User: How can a small helical binder cover exposed hydrophobic side chains on a β-sheet while also satisfying the backbone groups and charges around them? The target is an archaeal DNA-binding protein.

Target sequence: MGFEKFGQSGYLSQTKVTPLISYLEKGIVVGTKCKNCGKLYFPPRVDCPDCRKSEVEWVPIDGKAKLVTFTEVYFAPPAFEQSTPYILGLAELDDGLRVFAPISRNIDLKELKPDLELILKAKQAGEGVFYQLEKPG

Starting minibinder: DEERLKDLVDEARYLLSVYRGTKDPRAIKEAENLSKLFFEYIDAAKDDGYYGPGYRRLAKEMKAVMAEFNQ

Here is the predicted structure of the unmutated complex.
């Protein structure tokens, strides 16, 4: 079982989203789509809040995104200090979903501006998995 | 979703505790930036029809936390 990332936009309970972790270990970012209404969710949900039903399918996300805003994070609770400092981004995927994710350290702060094109990608670091926003290509 | 937004509220509360313990102005600035990111998400949720009671409660909590920095 991989590690959940606190310092990269929040924590996911391992018992709630184990398939997300498994797909990330395979290099695949996934969301869920409600079988009843077709609505997409990321981070994935196993229930649809609109339909109040739990029939979802897991679908790959290509990760194309545009930056909405970002912030630097220097202070985290002691249990999660090893992830700081990092840049937390809010980005909008092509299908209109919003995602909180760390922004790759390979992107200079000076390059970060609204509408910057990014790709949400699955990543491994040590024994853990996470997803982050990177430059296209 | 509500879990990600709750994580941001919890981080803002942590930043408040850092500020109270150290008076480091970077904690206030970081909290202000986090709040902007939080409310960008809330505004988008309103446009998409996702702004339900859970999101409303979390938005009130975030506003309350940010107000405490001014005390």
């Amino acid at each position: 079982m991989g590690f959940e990332k606190f310092g990269q936009s929040g924590y996911l309970s391992q018992t709630k989203v184990t398939p997300l972790i498994s797909y990330l270990e395979k290099g695949i970012v996934v969301g869920t789509k409600c079988k009843n209404c077709g609505k997409l969710y990321f981070p994935p949900r196993v229930d649809c809040p609109d339909c109040r039903k739990s029939e979802v399918e897991w679908v790959p996300i290509d990760g194309k995104a545009k930056l909405v805003t970002f912030t630097e994070v220097y202070f985290a609770p002691p249990a999660f200090e090893q992830s700081t400092p990092y840049i937390l981004g809010l980005a909008e995927l092509d299908d209109g979903l919003r995602v909180f994710a760390p922004i790759s350290r390979n992107i200079d702060l000076k390059e970060l501006k609204p509408d910057l094109e990014l790709i949400l990608k699955a990543k491994q670091a040590g024994e853990g998995v996470f997803y982050q926003l990177e430059k296209p290509g | 979703d509500e879990e990600r937004l709750k994580d941001l509220v919890d981080e803002a509360r942590y930043l408040l505790s850092v500020y109270r313990g150290t008076k480091d102005p970077r904690a206030i600035k970081e909290a202000e930036n986090l709040s902007k990111l939080f409310f960008e998400y809330i505004d988008a949720a309103k446009d998409d029809g996702y702004y339900g009671p859970g999101y409303r409660r979390l938005a009130k909590e975030m506003k309350a936390v940010m107000a405490e920095f001014n005390q």

Reply: It needs nonpolar side chains shaped to fit the surface, and polar groups that replace the hydrogen bonds lost when water is displaced. All structures and outcomes here are computed predictions, not measurements. Each variant is compared with the working design, the best sequence up to that point.

User: What does E30Q do in the binder's second helix?

Reply: It is expected to enhance affinity and is carried forward. E30 lies against target V73 and hydrogen-bonds to the Y74 backbone. Q30 does the same and also bonds to the F75 backbone, plausibly because an amide can donate hydrogen bonds as well as accept them. Binder D24 and A27 now meet target F75, and binder N33 reaches target T71.

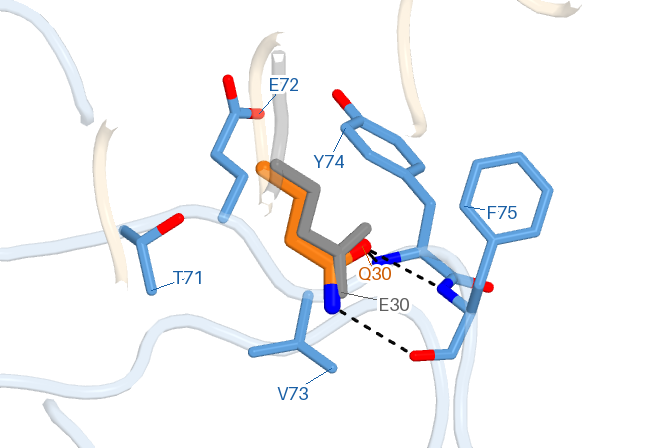
E30Q, with the old side chain in gray, the new one in orange, and target residues including V73, Y74 and F75 in blue. The close-ups each come from a single predicted structure, whose polar contacts are dashed; a bond that most other predictions lack is treated as absent in the text.

User: And L37I, further along that helix?

Reply: L37I is predicted to destabilize the complex greatly, so leucine stays. L37 nestles among target T69, F70, T71, L88, G89, L90 and F100. Isoleucine loses L88 and G89, while binder Y41 loses target L90 and R98. The two side chains are isomers, which suggests that branching next to the backbone gives the wrong shape for this patch.

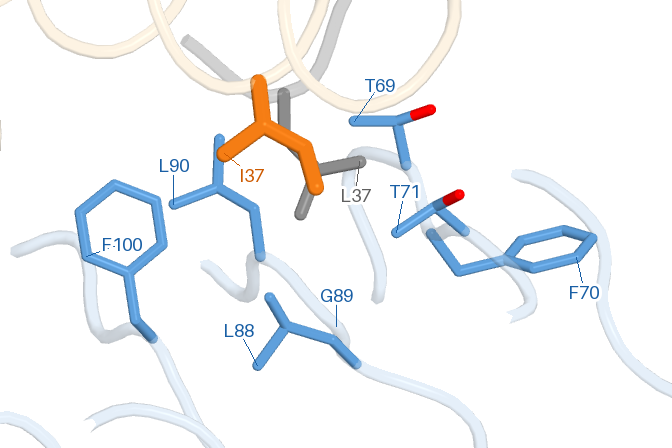
L37I among target T69, F70, T71, L88, G89, L90 and F100.

User: What about Y41L, one turn on?

Reply: It is expected to reduce affinity and is set aside. Y41 spans target L90, R98 and F100, whereas leucine reaches only L90, and binder L37 loses target F70. New contacts elsewhere, including a salt bridge from binder D1 to target R45, apparently cannot replace the broad aromatic face.

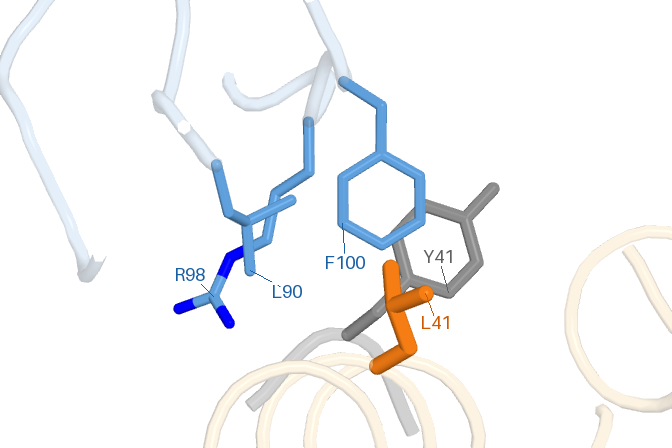
Y41L beside target L90, R98 and F100.

User: How does E3A fare in the first helix?

Reply: It is predicted to be neutral, and E3 stays. Neither side chain makes a lasting contact with the target in this comparison, so there is probably little to lose by trimming it.

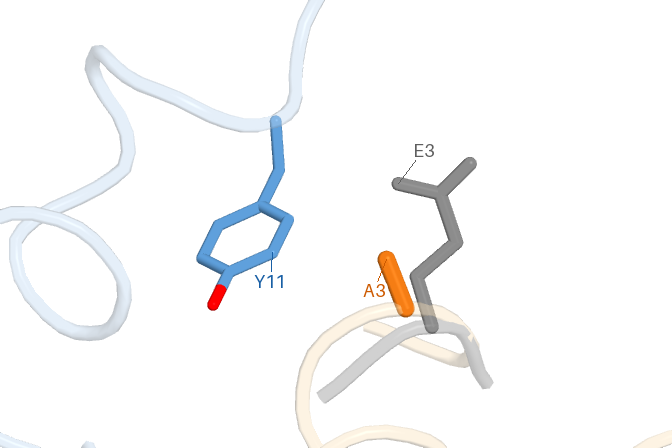
E3A, shown with target Y11.

User: What happens with E40D in the second helix?

Reply: The substitution is predicted to be deleterious and is not kept. E40 rests against target V68 and engages R98 through a salt bridge and a backbone hydrogen bond. D40 only grazes that area. Aspartate has the same charge but is a methylene shorter, so reach seems to matter.

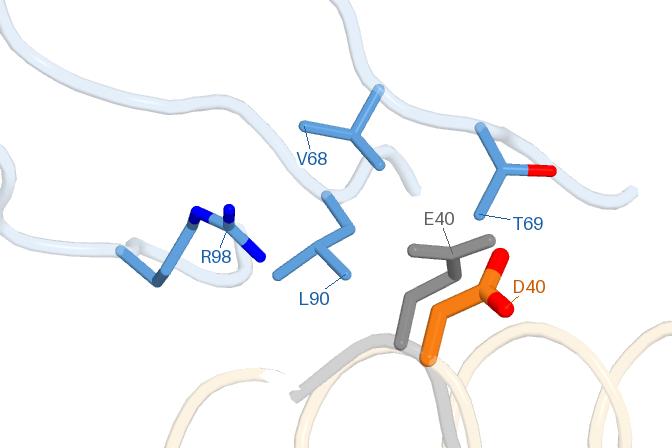
E40D near target V68, T69, L90 and R98.

User: And A27I, near the start of that helix?

Reply: A27I is expected to reduce affinity sharply, so alanine remains. Both residues touch target F75. With isoleucine, binder Q30 also leans on that ring, but binder Y14, V18 and D24 lose it. The added bulk probably disrupts the cradle these residues form around it.

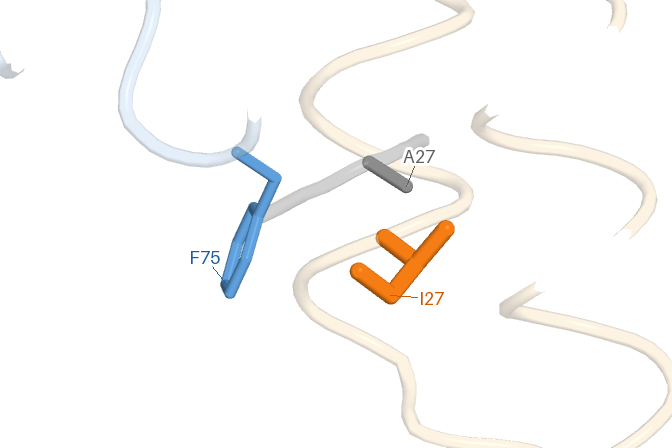
A27I next to target F75.

User: What does E11F do in the first helix?

Reply: It is predicted to stabilize the complex and joins the working design. E11 merely brushes target M1, while F11 lies against target A76, P77 and F80. Binder D7 also gains target F80, although binder Y14 loses its hydrogen bond to the target A76 backbone. A phenyl ring likely suits this nonpolar patch better than a carboxylate, which is costly to strip of water.

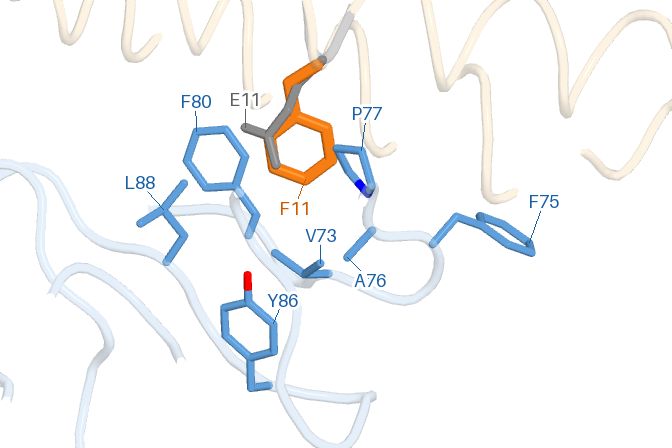
E11F with nearby target residues, including A76, P77 and F80.

User: What about R4A, earlier in that helix?

Reply: Affinity is expected to stay about the same, so R4 is retained. Arginine contacts target P43 and F100, and alanine keeps only F100. The long, positive side chain appears to bring little net benefit.

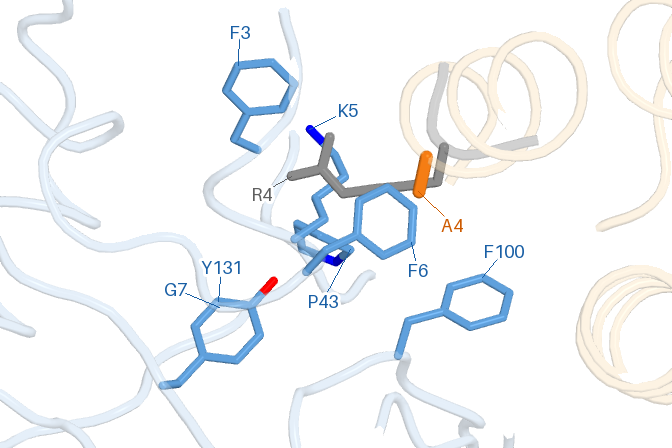
R4A near target K5, F6, P43 and F100.

User: How does L37K compare?

Reply: It is predicted to be strongly deleterious and is dropped. No reliable bound arrangement emerges, so the lysine's contacts are unknown. Placing a charge where leucine meets target L88, L90 and F100 would presumably be costly. Together with L37I, this suggests that both nonpolar character and shape count here.

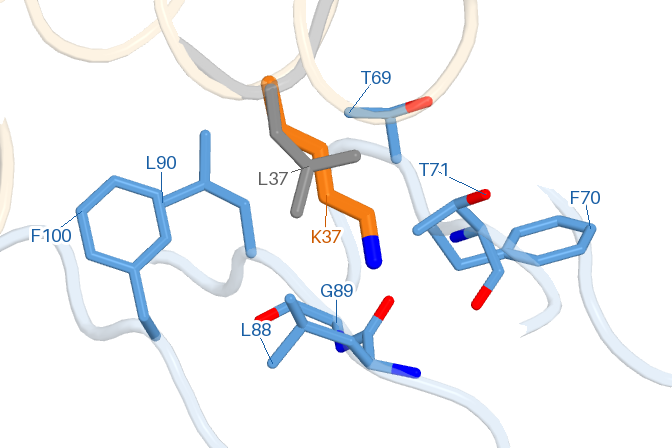
L37K laid onto the earlier design's pose, among target residues including L88, L90 and F100.

User: And Y50T, in the loop after the second helix?

Reply: This variant is predicted to be neutral, and tyrosine stays. Y50 lies against target K39 and hydrogen-bonds to K39 and D50, whereas threonine only skims K39 and R98. Binder E40 loses its backbone hydrogen bond to target R98, but binder D48 gains a salt bridge there, and binder L8 meets target F3. These gains may offset the losses.

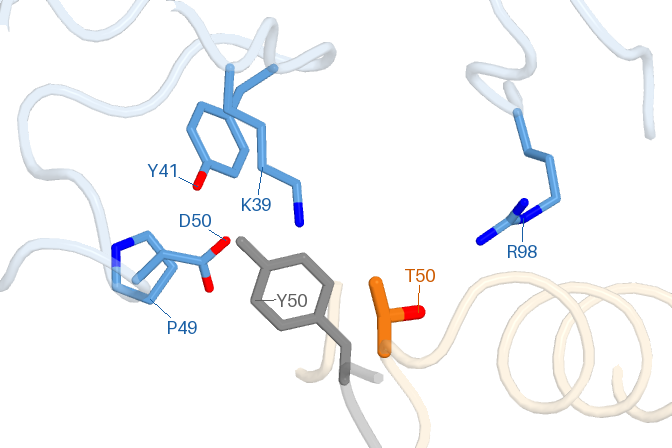
Y50T near target K39, Y41, D50 and R98.

User: What does L8I do in the first helix?

Reply: It is expected to leave affinity essentially unchanged and is not adopted. L8 touches target F80 and F100. Isoleucine keeps only F80, but binder L5 picks up target F100, so a neighbor may be covering the gap.

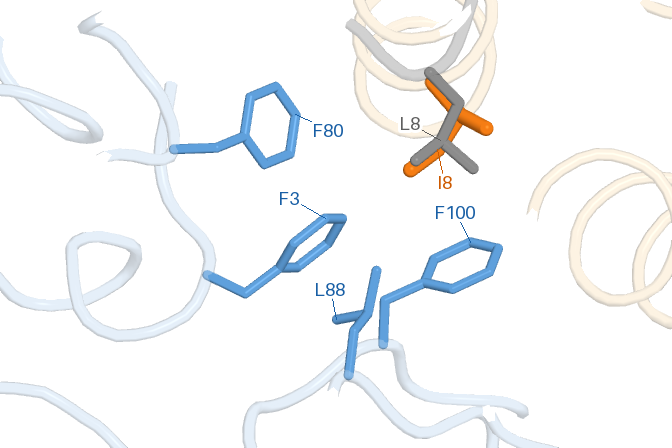
L8I with target F3, F80, L88 and F100.

User: What about R4E?

Reply: R4E is predicted to be beneficial and is carried forward. Like arginine, glutamate contacts target P43 and F100, and it adds contact with F6 and a salt bridge to K5. Since removing the positive charge with alanine changes little, the benefit probably comes from what glutamate adds. Elsewhere, binder L5 meets target F100 and binder Y14 regains its bond to the target A76 backbone, while binder D7 and F11 lose target F80 and binder R26 loses target Y74.

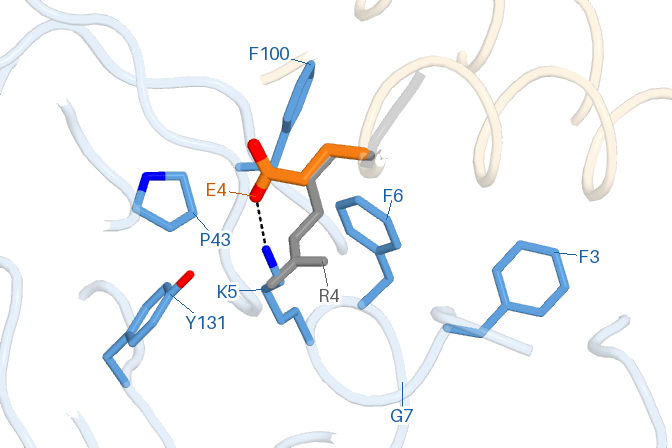
R4E near target K5, F6, P43 and F100.

User: How does Q30F fare?

Reply: It is predicted to destabilize the complex severely, and glutamine stays. The variant cannot be placed on the target with confidence. Phenylalanine is bulkier, and its side chain cannot make glutamine's hydrogen bonds to the backbone of target Y74 and F75. Either difference could contribute.

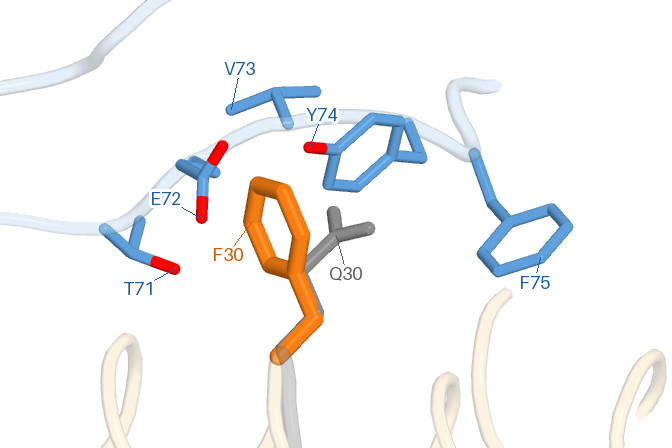
Q30F laid onto the earlier design's pose, beside target V73, Y74 and F75.

User: And D7Y, in the first helix?

Reply: The effect is predicted to be neutral, so D7 remains. Aspartate touches target G2, F3 and F6, and tyrosine keeps F3 and F6. An aromatic ring beside other aromatics does not automatically help.

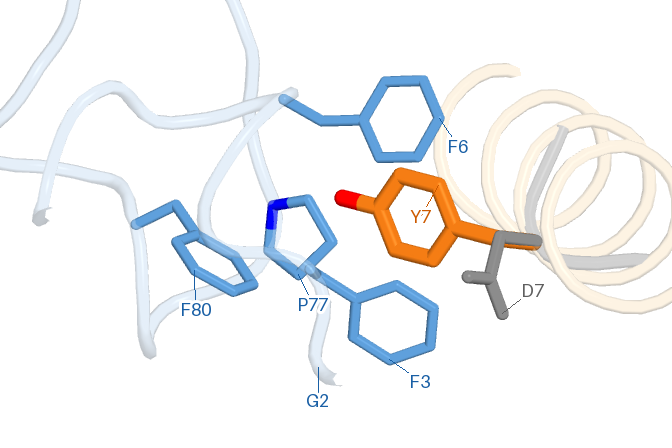
D7Y with target residues including G2, F3 and F6.

User: What happens with Q30M?

Reply: It is expected to reduce affinity greatly and is rejected. Again, there is no trustworthy bound structure. Methionine is flexible and close to glutamine in size, so bulk alone is an unlikely explanation. Both methionine and phenylalanine lack a polar tip, which points to hydrogen bonding with the target backbone as the requirement.

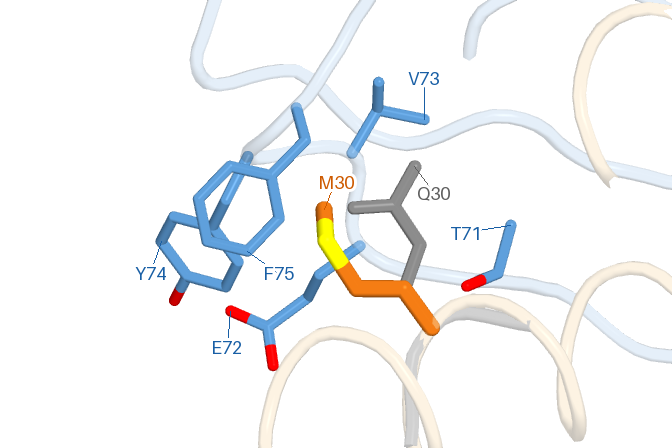
Q30M laid onto the earlier design's pose, beside target V73, Y74 and F75.

User: What about Y41W?

Reply: Y41W is predicted to be highly deleterious, so tyrosine is kept. Tryptophan touches target L90, R98 and F100 just as tyrosine does, so the contacts do not explain the result. With leucine also disfavored, the position may need tyrosine's particular dimensions or its hydroxyl.

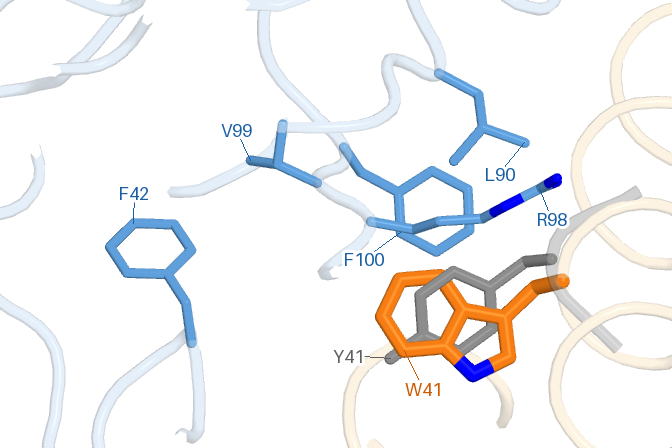
Y41W with target residues including L90, R98 and F100.

User: Which design ranks best overall?

Reply: The one carrying R4E/E11F/E30Q. Together, these substitutions are expected to enhance affinity greatly over the start, and the interface is predicted with confidence.

Final sequence: DEEELKDLVDFARYLLSVYRGTKDPRAIKQAENLSKLFFEYIDAAKDDGYYGPGYRRLAKEMKAVMAEFNQ

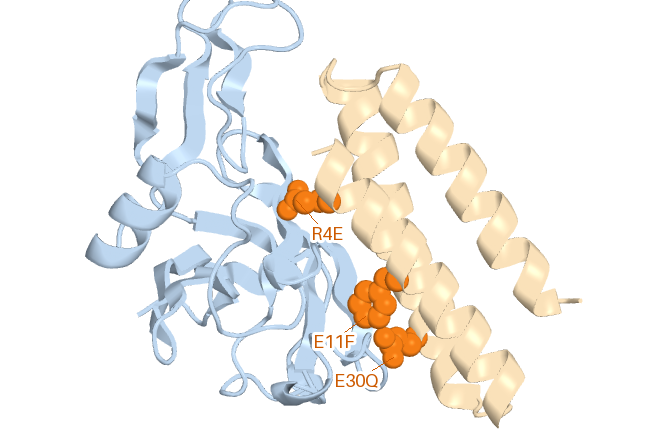
The whole final complex, with the target in pale blue, the binder in pale orange and the R4E/E11F/E30Q side chains as orange spheres.

User: What does this target want from a binder?

Reply: The predictions favor a closely fitted nonpolar center, with binder L37 against the target's sheet around L88, L90 and F100, and binder Y41 across target L90, R98 and F100. Along the target loop, they favor a glutamine at binder position 30 to bond with the backbone of target Y74 and F75, a small residue at binder 27 beside target F75, and a phenylalanine at binder 11 against target A76 and P77. At the rim, glutamate is preferred at binder 4, opposite target K5, and at binder 40, near target V68 and R98.

Binder positions 3, 7, 8 and 50 tolerate the substitutions tried, without clear gain. The predictions argue against β-branching or charge at binder 37, leucine or tryptophan at 41, extra bulk at 27, a shorter acid at 40, and nonpolar side chains at 30.